# Fitting a nanobody to RNase P component 4

The site on RNase P component 4 poses a mixed chemical problem. It is rich in lysine and arginine, yet hydrophobic side chains and backbone groups lie among those charges, so a binder must accommodate all three. The structures and binding effects described here come from computation, not measurement.

Target sequence: MPERSRNKPEWQIRIAKERIDILFSEAVKTKDTHLRKRYMRLAKKIGMRYNVRLGEKKRLFCSHCFHYFGAEAKRRLKNGKIVIACPGCKRIARQVYK

Starting nanobody: QVQLVESGGGLVQAGGSLRLSCTASGRTSSIKEMAWFRQAPGKERDRVSAILTLFDDTWYHDSVKGRFTISRDNAKNTVYLQMNSLKPEDTAVYYCAAKRSLRVDDEEDYDYWGQGTQVTVSS

Residues are numbered sequentially along each chain, not by an antibody scheme. Substitutions are always in the binder. Each mutant is built on the current lead, initially the starting nanobody, and compared with it.

## CDR2 and the target's helices

Is L52I/F55Q predicted to impair binding to the target?

Result: Yes, severely. In CDR2, L52 touches target A71, while the F55 ring lies against target D21, F24, S25 and K57. The mutant has no reliable docked position. Polar glutamine probably replaces the ring poorly, though isoleucine's altered branching may also matter.

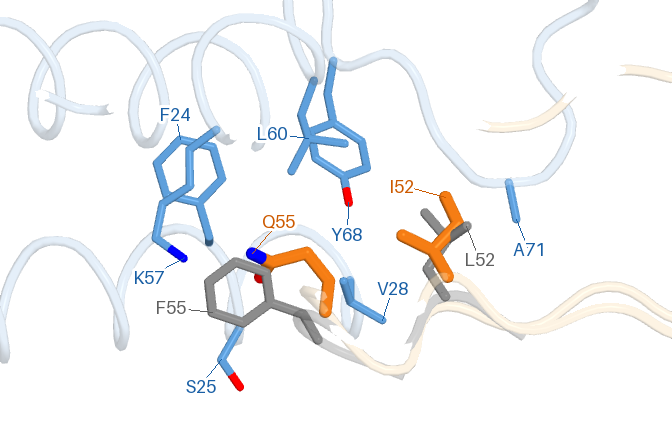
L52I/F55Q near target F24, K57 and A71, with old side chains gray, new ones orange and target residues blue. The close-ups each come from a single predicted structure, whose polar contacts are dashed; the text counts only contacts that most of the models share.

What's the verdict on F55L/D105E?

Result: Unfavourable, with far weaker predicted binding. Leucine keeps position 55 hydrophobic but lacks a flat ring. Glutamate lengthens CDR3's D105, which only grazes target A73, K74 and R75. No dependable complex emerges, and the two effects cannot be separated.

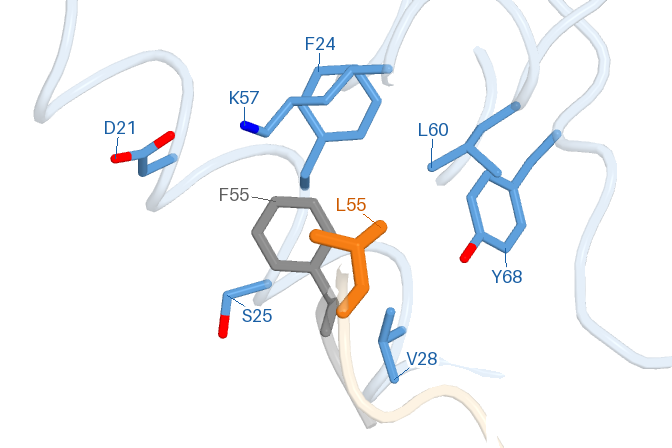
F55L beside target D21, F24, S25 and K57.

Is F55I/L102R a help, a hindrance, or neither?

Result: A major hindrance in the model, which cannot place the binder with confidence. Isoleucine removes the ring beside target F24. In CDR3, L102 rests against target R59, so arginine there could bring like charges together.

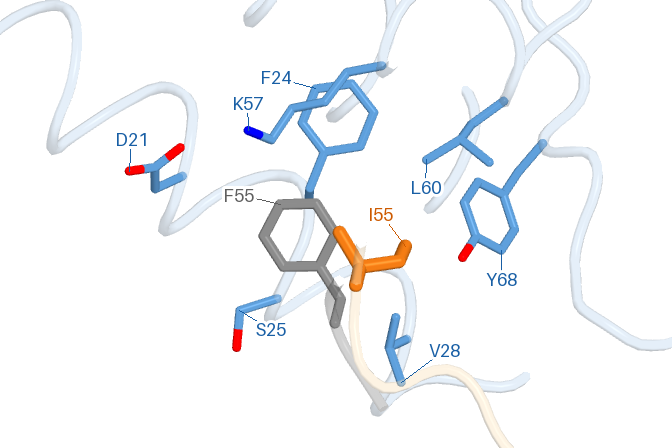
F55I beside target F24, S25 and K57.

Does L54I/D105R impair predicted binding?

Result: Yes, greatly, and the docking becomes uncertain. Both original residues make only glancing contact, L54 with target K57 and L60, and D105 with target A73 through R75. Reversing a negative charge beside lysine and arginine is a plausible cost.

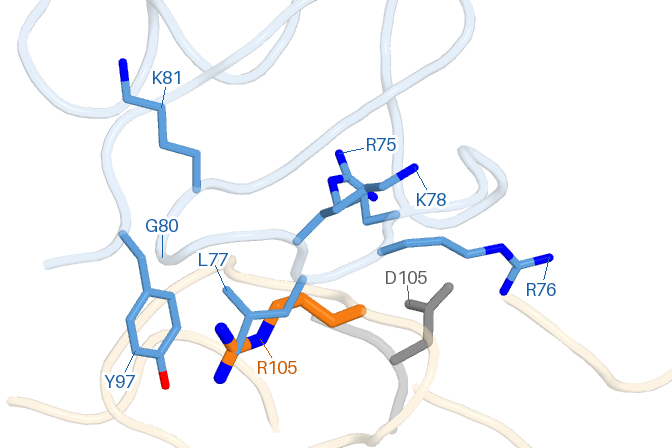
D105R overlaid on the current lead's pose, near target R75, R76 and L77.

## CDR3 and the target's loops and strands

What's the verdict on D57E/R103Y?

Result: Unfavourable, with much weaker modelled binding and no settled pose. CDR2's D57 touches target V28, G70 and A71, and hydrogen-bonds to target Y68 and the A71 backbone. An extra methylene could spoil that geometry. Tyrosine also replaces the flexible R103, beside target R75 and I82, with a rigid ring.

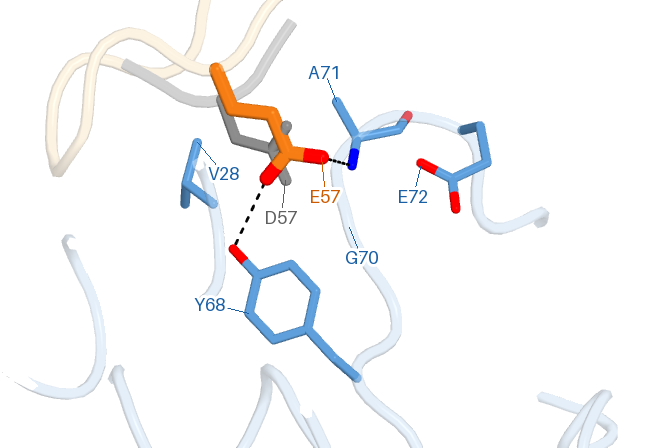
D57E among target V28, Y68, G70 and A71.

Does K99S/R103K help, hinder, or do neither?

Result: It helps considerably in the prediction. R103 holds its positive charge close to target R75, whereas K103 lies against target I82 and Y97 without that close encounter. Position 99, also in CDR3, makes no consistent contact before or after, but serine removes a positive charge. Reduced repulsion may explain the gain, though neither substitution is tested alone. Both carry forward in the new lead.

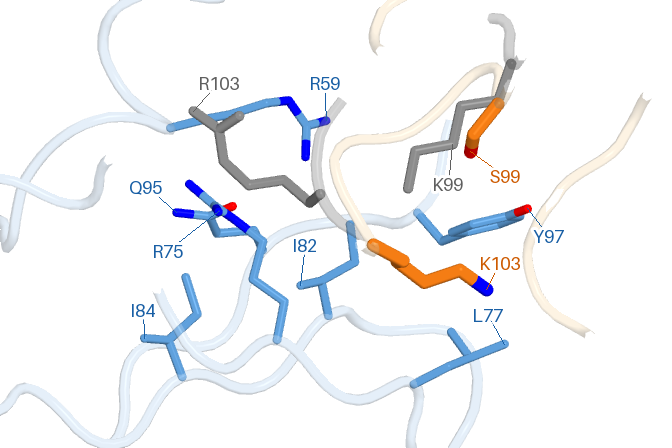
K99S/R103K with target R75, I82 and Y97.

Does L102Y/D105W weaken binding in the model?

Result: Yes, sharply. Tyrosine keeps L102's contact with target R59 and its backbone hydrogen bond to target R75, but loses the packing against R75. In the current lead, D105 touches target K74 and R75 and hydrogen-bonds to the R75 backbone. Tryptophan gives up that bond, lying against target E72 and K74. Binder K32 also leaves target E56. The added bulk apparently cannot make up for these losses.

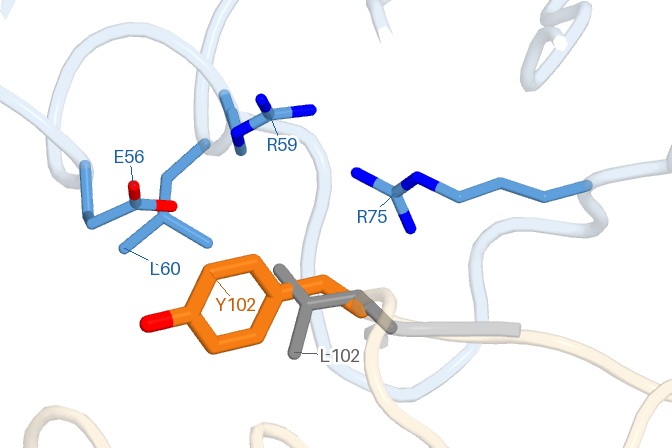
L102Y near target R59 and R75.

What's the verdict on L52I/K103G?

Result: Unfavourable, with a steep fall in predicted binding and no trustworthy pose. Glycine removes the side chain that meets target I82 and Y97 and may loosen CDR3. Isoleucine reshapes the contact with target A71, so either could be responsible.

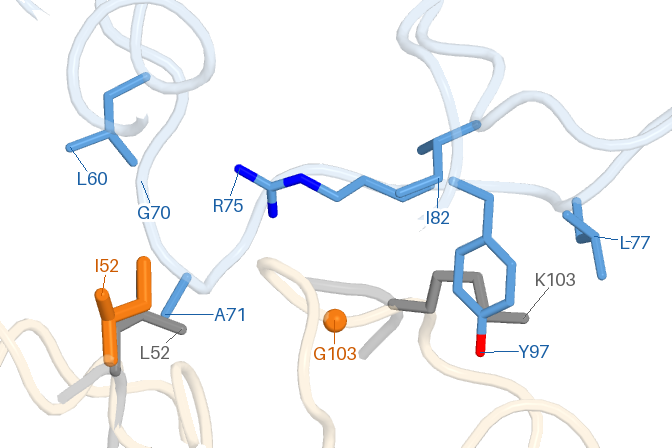
L52I/K103G with target A71, I82 and Y97.

## Around target K74 and R75

Is T53L/D105E a help, a hindrance, or neither?

Result: A large hindrance to computed binding. E105 forms a salt bridge with target K74 but lacks D105's hydrogen bond to the target's R75 backbone. Position 53 has no lasting contact either way, yet its CDR2 neighbour L54 loses target E56 and K57. Leucine at 53 may disturb the loop from within.

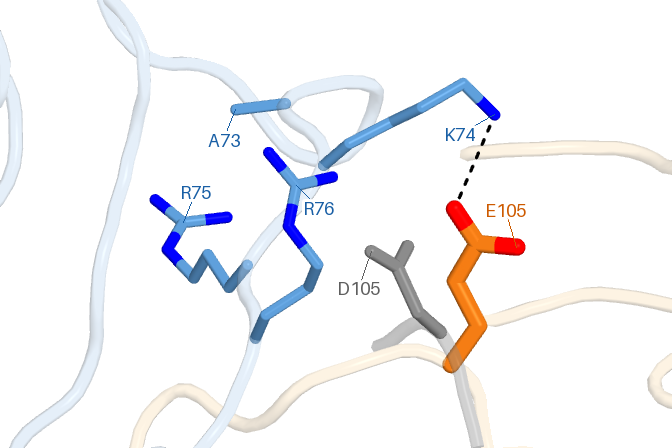
D105E beside target K74 and R75.

Is L54I/D105R predicted to impair binding of the current lead?

Result: Yes, plainly, though less than on the starting nanobody. L54 now meets target E56, K57 and L60, and isoleucine retains only L60. R105 merely brushes target R75, losing the backbone hydrogen bond and the K74 contact, while binder L102 leaves target R59. Both loops seem to fit less closely.

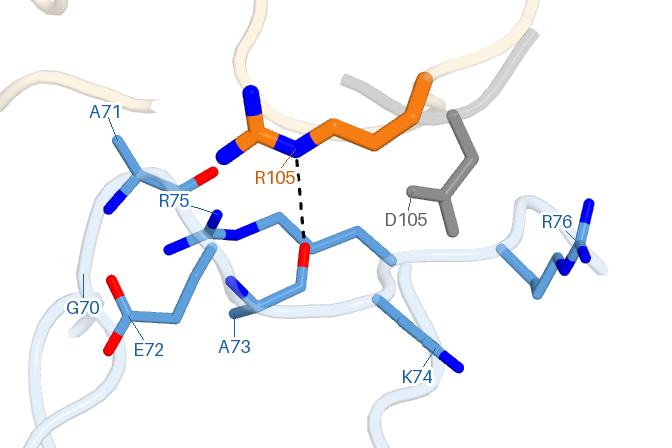
D105R near target A73, K74 and R75.

What's the verdict on E33F/D105E?

Result: Favourable, with much stronger predicted binding. In CDR1, E33 has no stable contact, whereas F33 reaches target A71. E105 keeps the K74 contact and the hydrogen bond to the target's R75 backbone, though it no longer packs against R75. Binder R100 gains contact with the like-charged target K98, and binder K32 shifts from target E56 towards R59.

Covering a small hydrophobic residue with a ring plausibly helps. Since D105E also appears in poorer mutants, its effect may depend on its partner, and neither substitution earns sole credit. Both carry forward in the new lead.

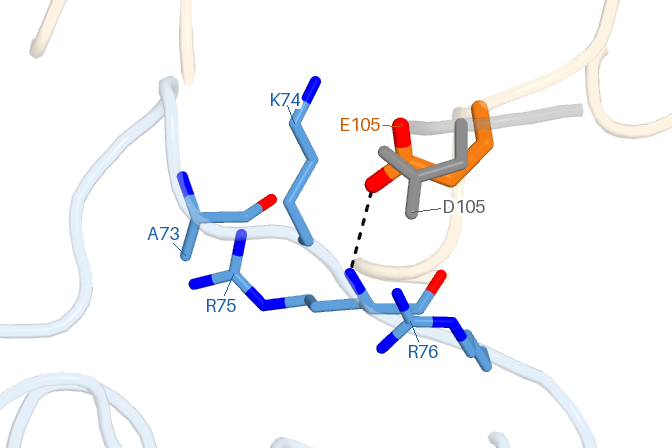
D105E with target A73, K74, R75 and R76.

## Around target F24 and Y68

Does F55Y/D57W help, hinder, or do neither?

Result: It hinders modelled binding badly, leaving no credible pose. Tyrosine adds a hydroxyl to the ring facing target D21, F24 and K57. Tryptophan probably crowds target V28 and A71 and cannot reproduce D57's hydrogen bonds, so this mutant says little about tyrosine alone.

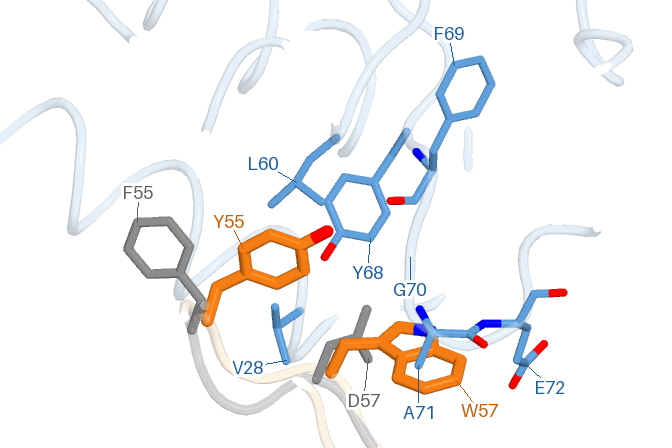
F55Y/D57W overlaid on the current lead's pose, near target V28, Y68 and A71.

Does K32Q/D57N impair predicted binding?

Result: Yes, heavily, and the binder's placement is unresolved. Glutamine removes a CDR1 charge near target R59, which looks harmless. Asparagine matches D57 in size but swaps an accepting oxygen for a donor and loses the charge. That could upset the bonds to target Y68 and A71.

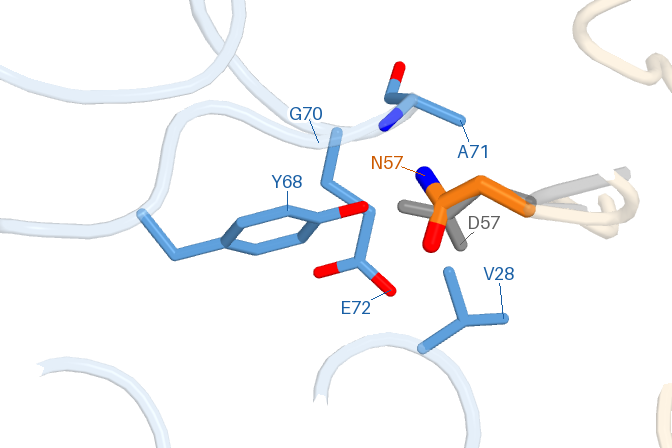
D57N overlaid on the current lead's pose, near target Y68, G70 and A71.

What's the verdict on L54Y/F55R?

Result: Unfavourable, with far weaker computed binding and no convincing complex. Tyrosine enlarges the residue fitted against target E56, K57 and L60. Arginine replaces the ring beside target F24 and could be repelled by target K57.

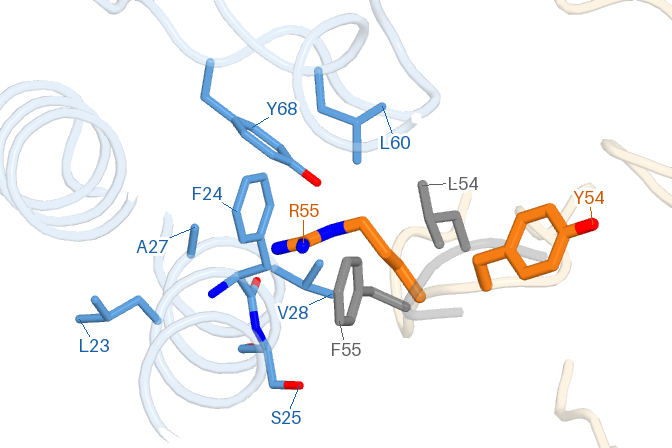
L54Y/F55R overlaid on the current lead's pose, near target F24, V28 and L60.

## The target's C-terminal end

Is D56S/R100D a help, a hindrance, or neither?

Result: A substantial hindrance in the prediction. Aspartate at CDR3 position 100 keeps contact with target K98 and removes the pairing of like charges, which looks attractive. CDR2 position 56 skims target V28 before and after. However, binder L54 loses target E56, K57 and L60, suggesting that CDR2 shifts. The substituted residues' own contacts do not explain the decline.

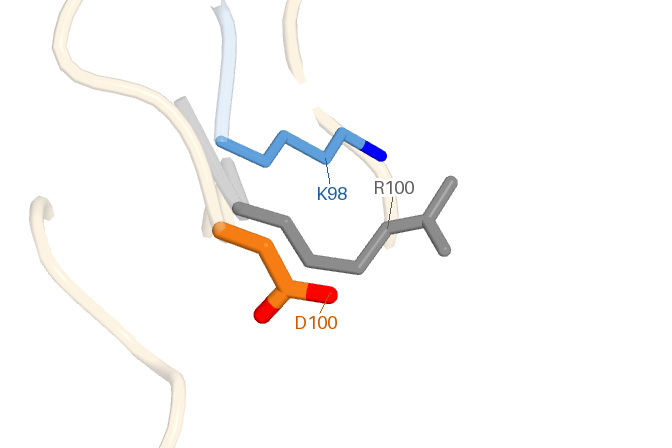
R100D beside target K98.

Does T58D/S101L weaken predicted binding?

Result: Yes, markedly. In CDR3, leucine still touches target Y97 but cannot make S101's hydrogen bond to its backbone. CDR2 position 58 stays at the fringe of target A71. Binder F55 gains target L60 and binder K103 gains target L77, while K32 moves away from target R59 and L54 loses target E56 and K57. The lost bond and packing may outweigh these gains.

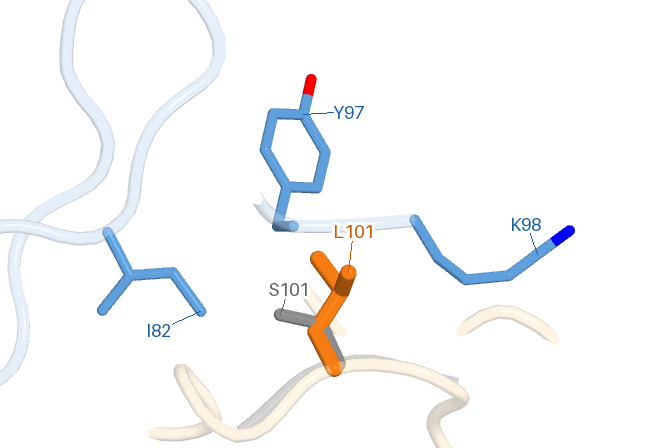
S101L near target I82, Y97 and K98.

## Target A71 and the surrounding site

What's the verdict on F33L/D56E?

Result: Unfavourable, with a large drop in modelled binding and no reliable pose. Leucine may cover target A71 less well than the ring does. D56 hardly reaches target V28, so any harm from lengthening it may come through loop shape.

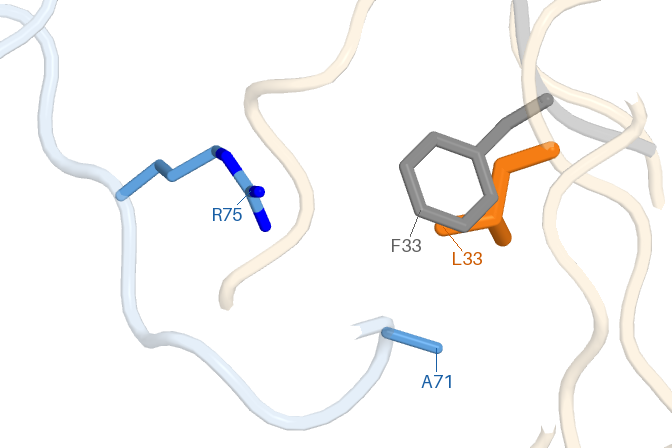
F33L near target A71 and R75.

Does D57G/S101G help, hinder, or do neither?

Result: It greatly hinders predicted binding, and the docking is again uncertain. The glycines remove D57's hydrogen bonds to target Y68 and A71 and S101's to target Y97. Both loops probably become more flexible too.

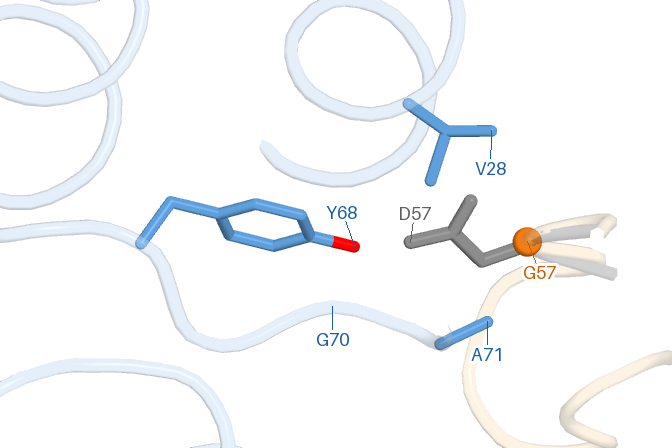
D57G overlaid on the current lead's pose, near target V28, Y68 and A71.

Is F55R/E105D predicted to impair binding?

Result: Yes, severely. R55 still touches target F24, but loses target D21 and brings its charge close to target K57. The shorter D105 only grazes target R75, without E105's backbone hydrogen bond or K74 contact. Aspartate makes that bond in an earlier lead, so its loss may reflect the binder's overall seating.

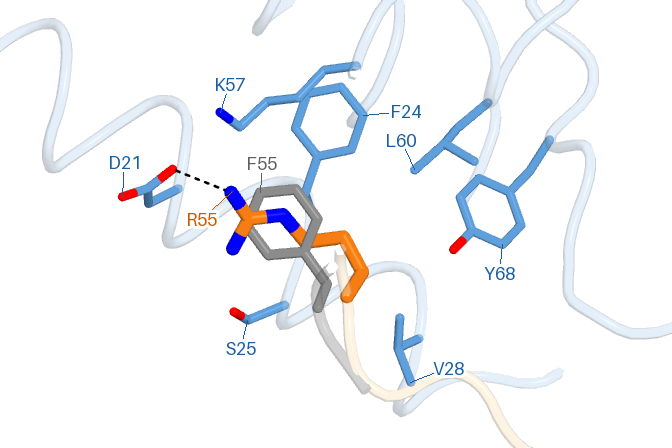
F55R among target D21, F24 and K57.

## What this target wants

The best design overall is E33F/K99S/R103K/D105E, with a confidently modelled interface and far better predicted binding than the starting nanobody.

Final sequence: QVQLVESGGGLVQAGGSLRLSCTASGRTSSIKFMAWFRQAPGKERDRVSAILTLFDDTWYHDSVKGRFTISRDNAKNTVYLQMNSLKPEDTAVYYCAASRSLKVEDEEDYDYWGQGTQVTVSS

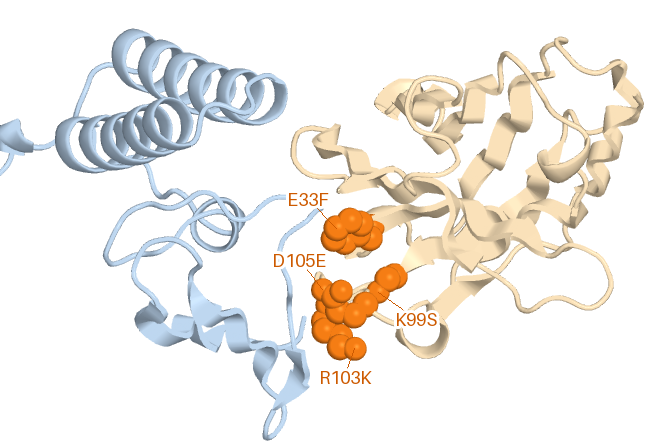
The final complex, with the target pale blue, the binder pale orange and side chains that differ from the start as orange spheres.

Because substitutions come in pairs, individual preferences remain inferences. In CDR2, the predictions favour phenylalanine at 55 against target F24, leucines at 52 and 54 by target L60, and aspartate at 57 bonding to target Y68 and A71. Every mutant altering one of these fares worse. Binder F33 and the untested W59 add aromatic cover over target A71.

In CDR3, the predictions favour a small polar residue at 101 for the target's Y97 backbone, leucine at 102 against target R59 and R75, and lysine at 103 along target I82, paired with serine at 99. Position 105 suits an acidic side chain that reaches the target's R75 backbone.

They disfavour arginine at 55, 102 or 105, bulky rings at 57 or 105, and glycine in place of contacting side chains. Charge matching alone is not enough: a new salt bridge or a relieved repulsion can accompany weaker predicted binding when L54 loses its fit against the target.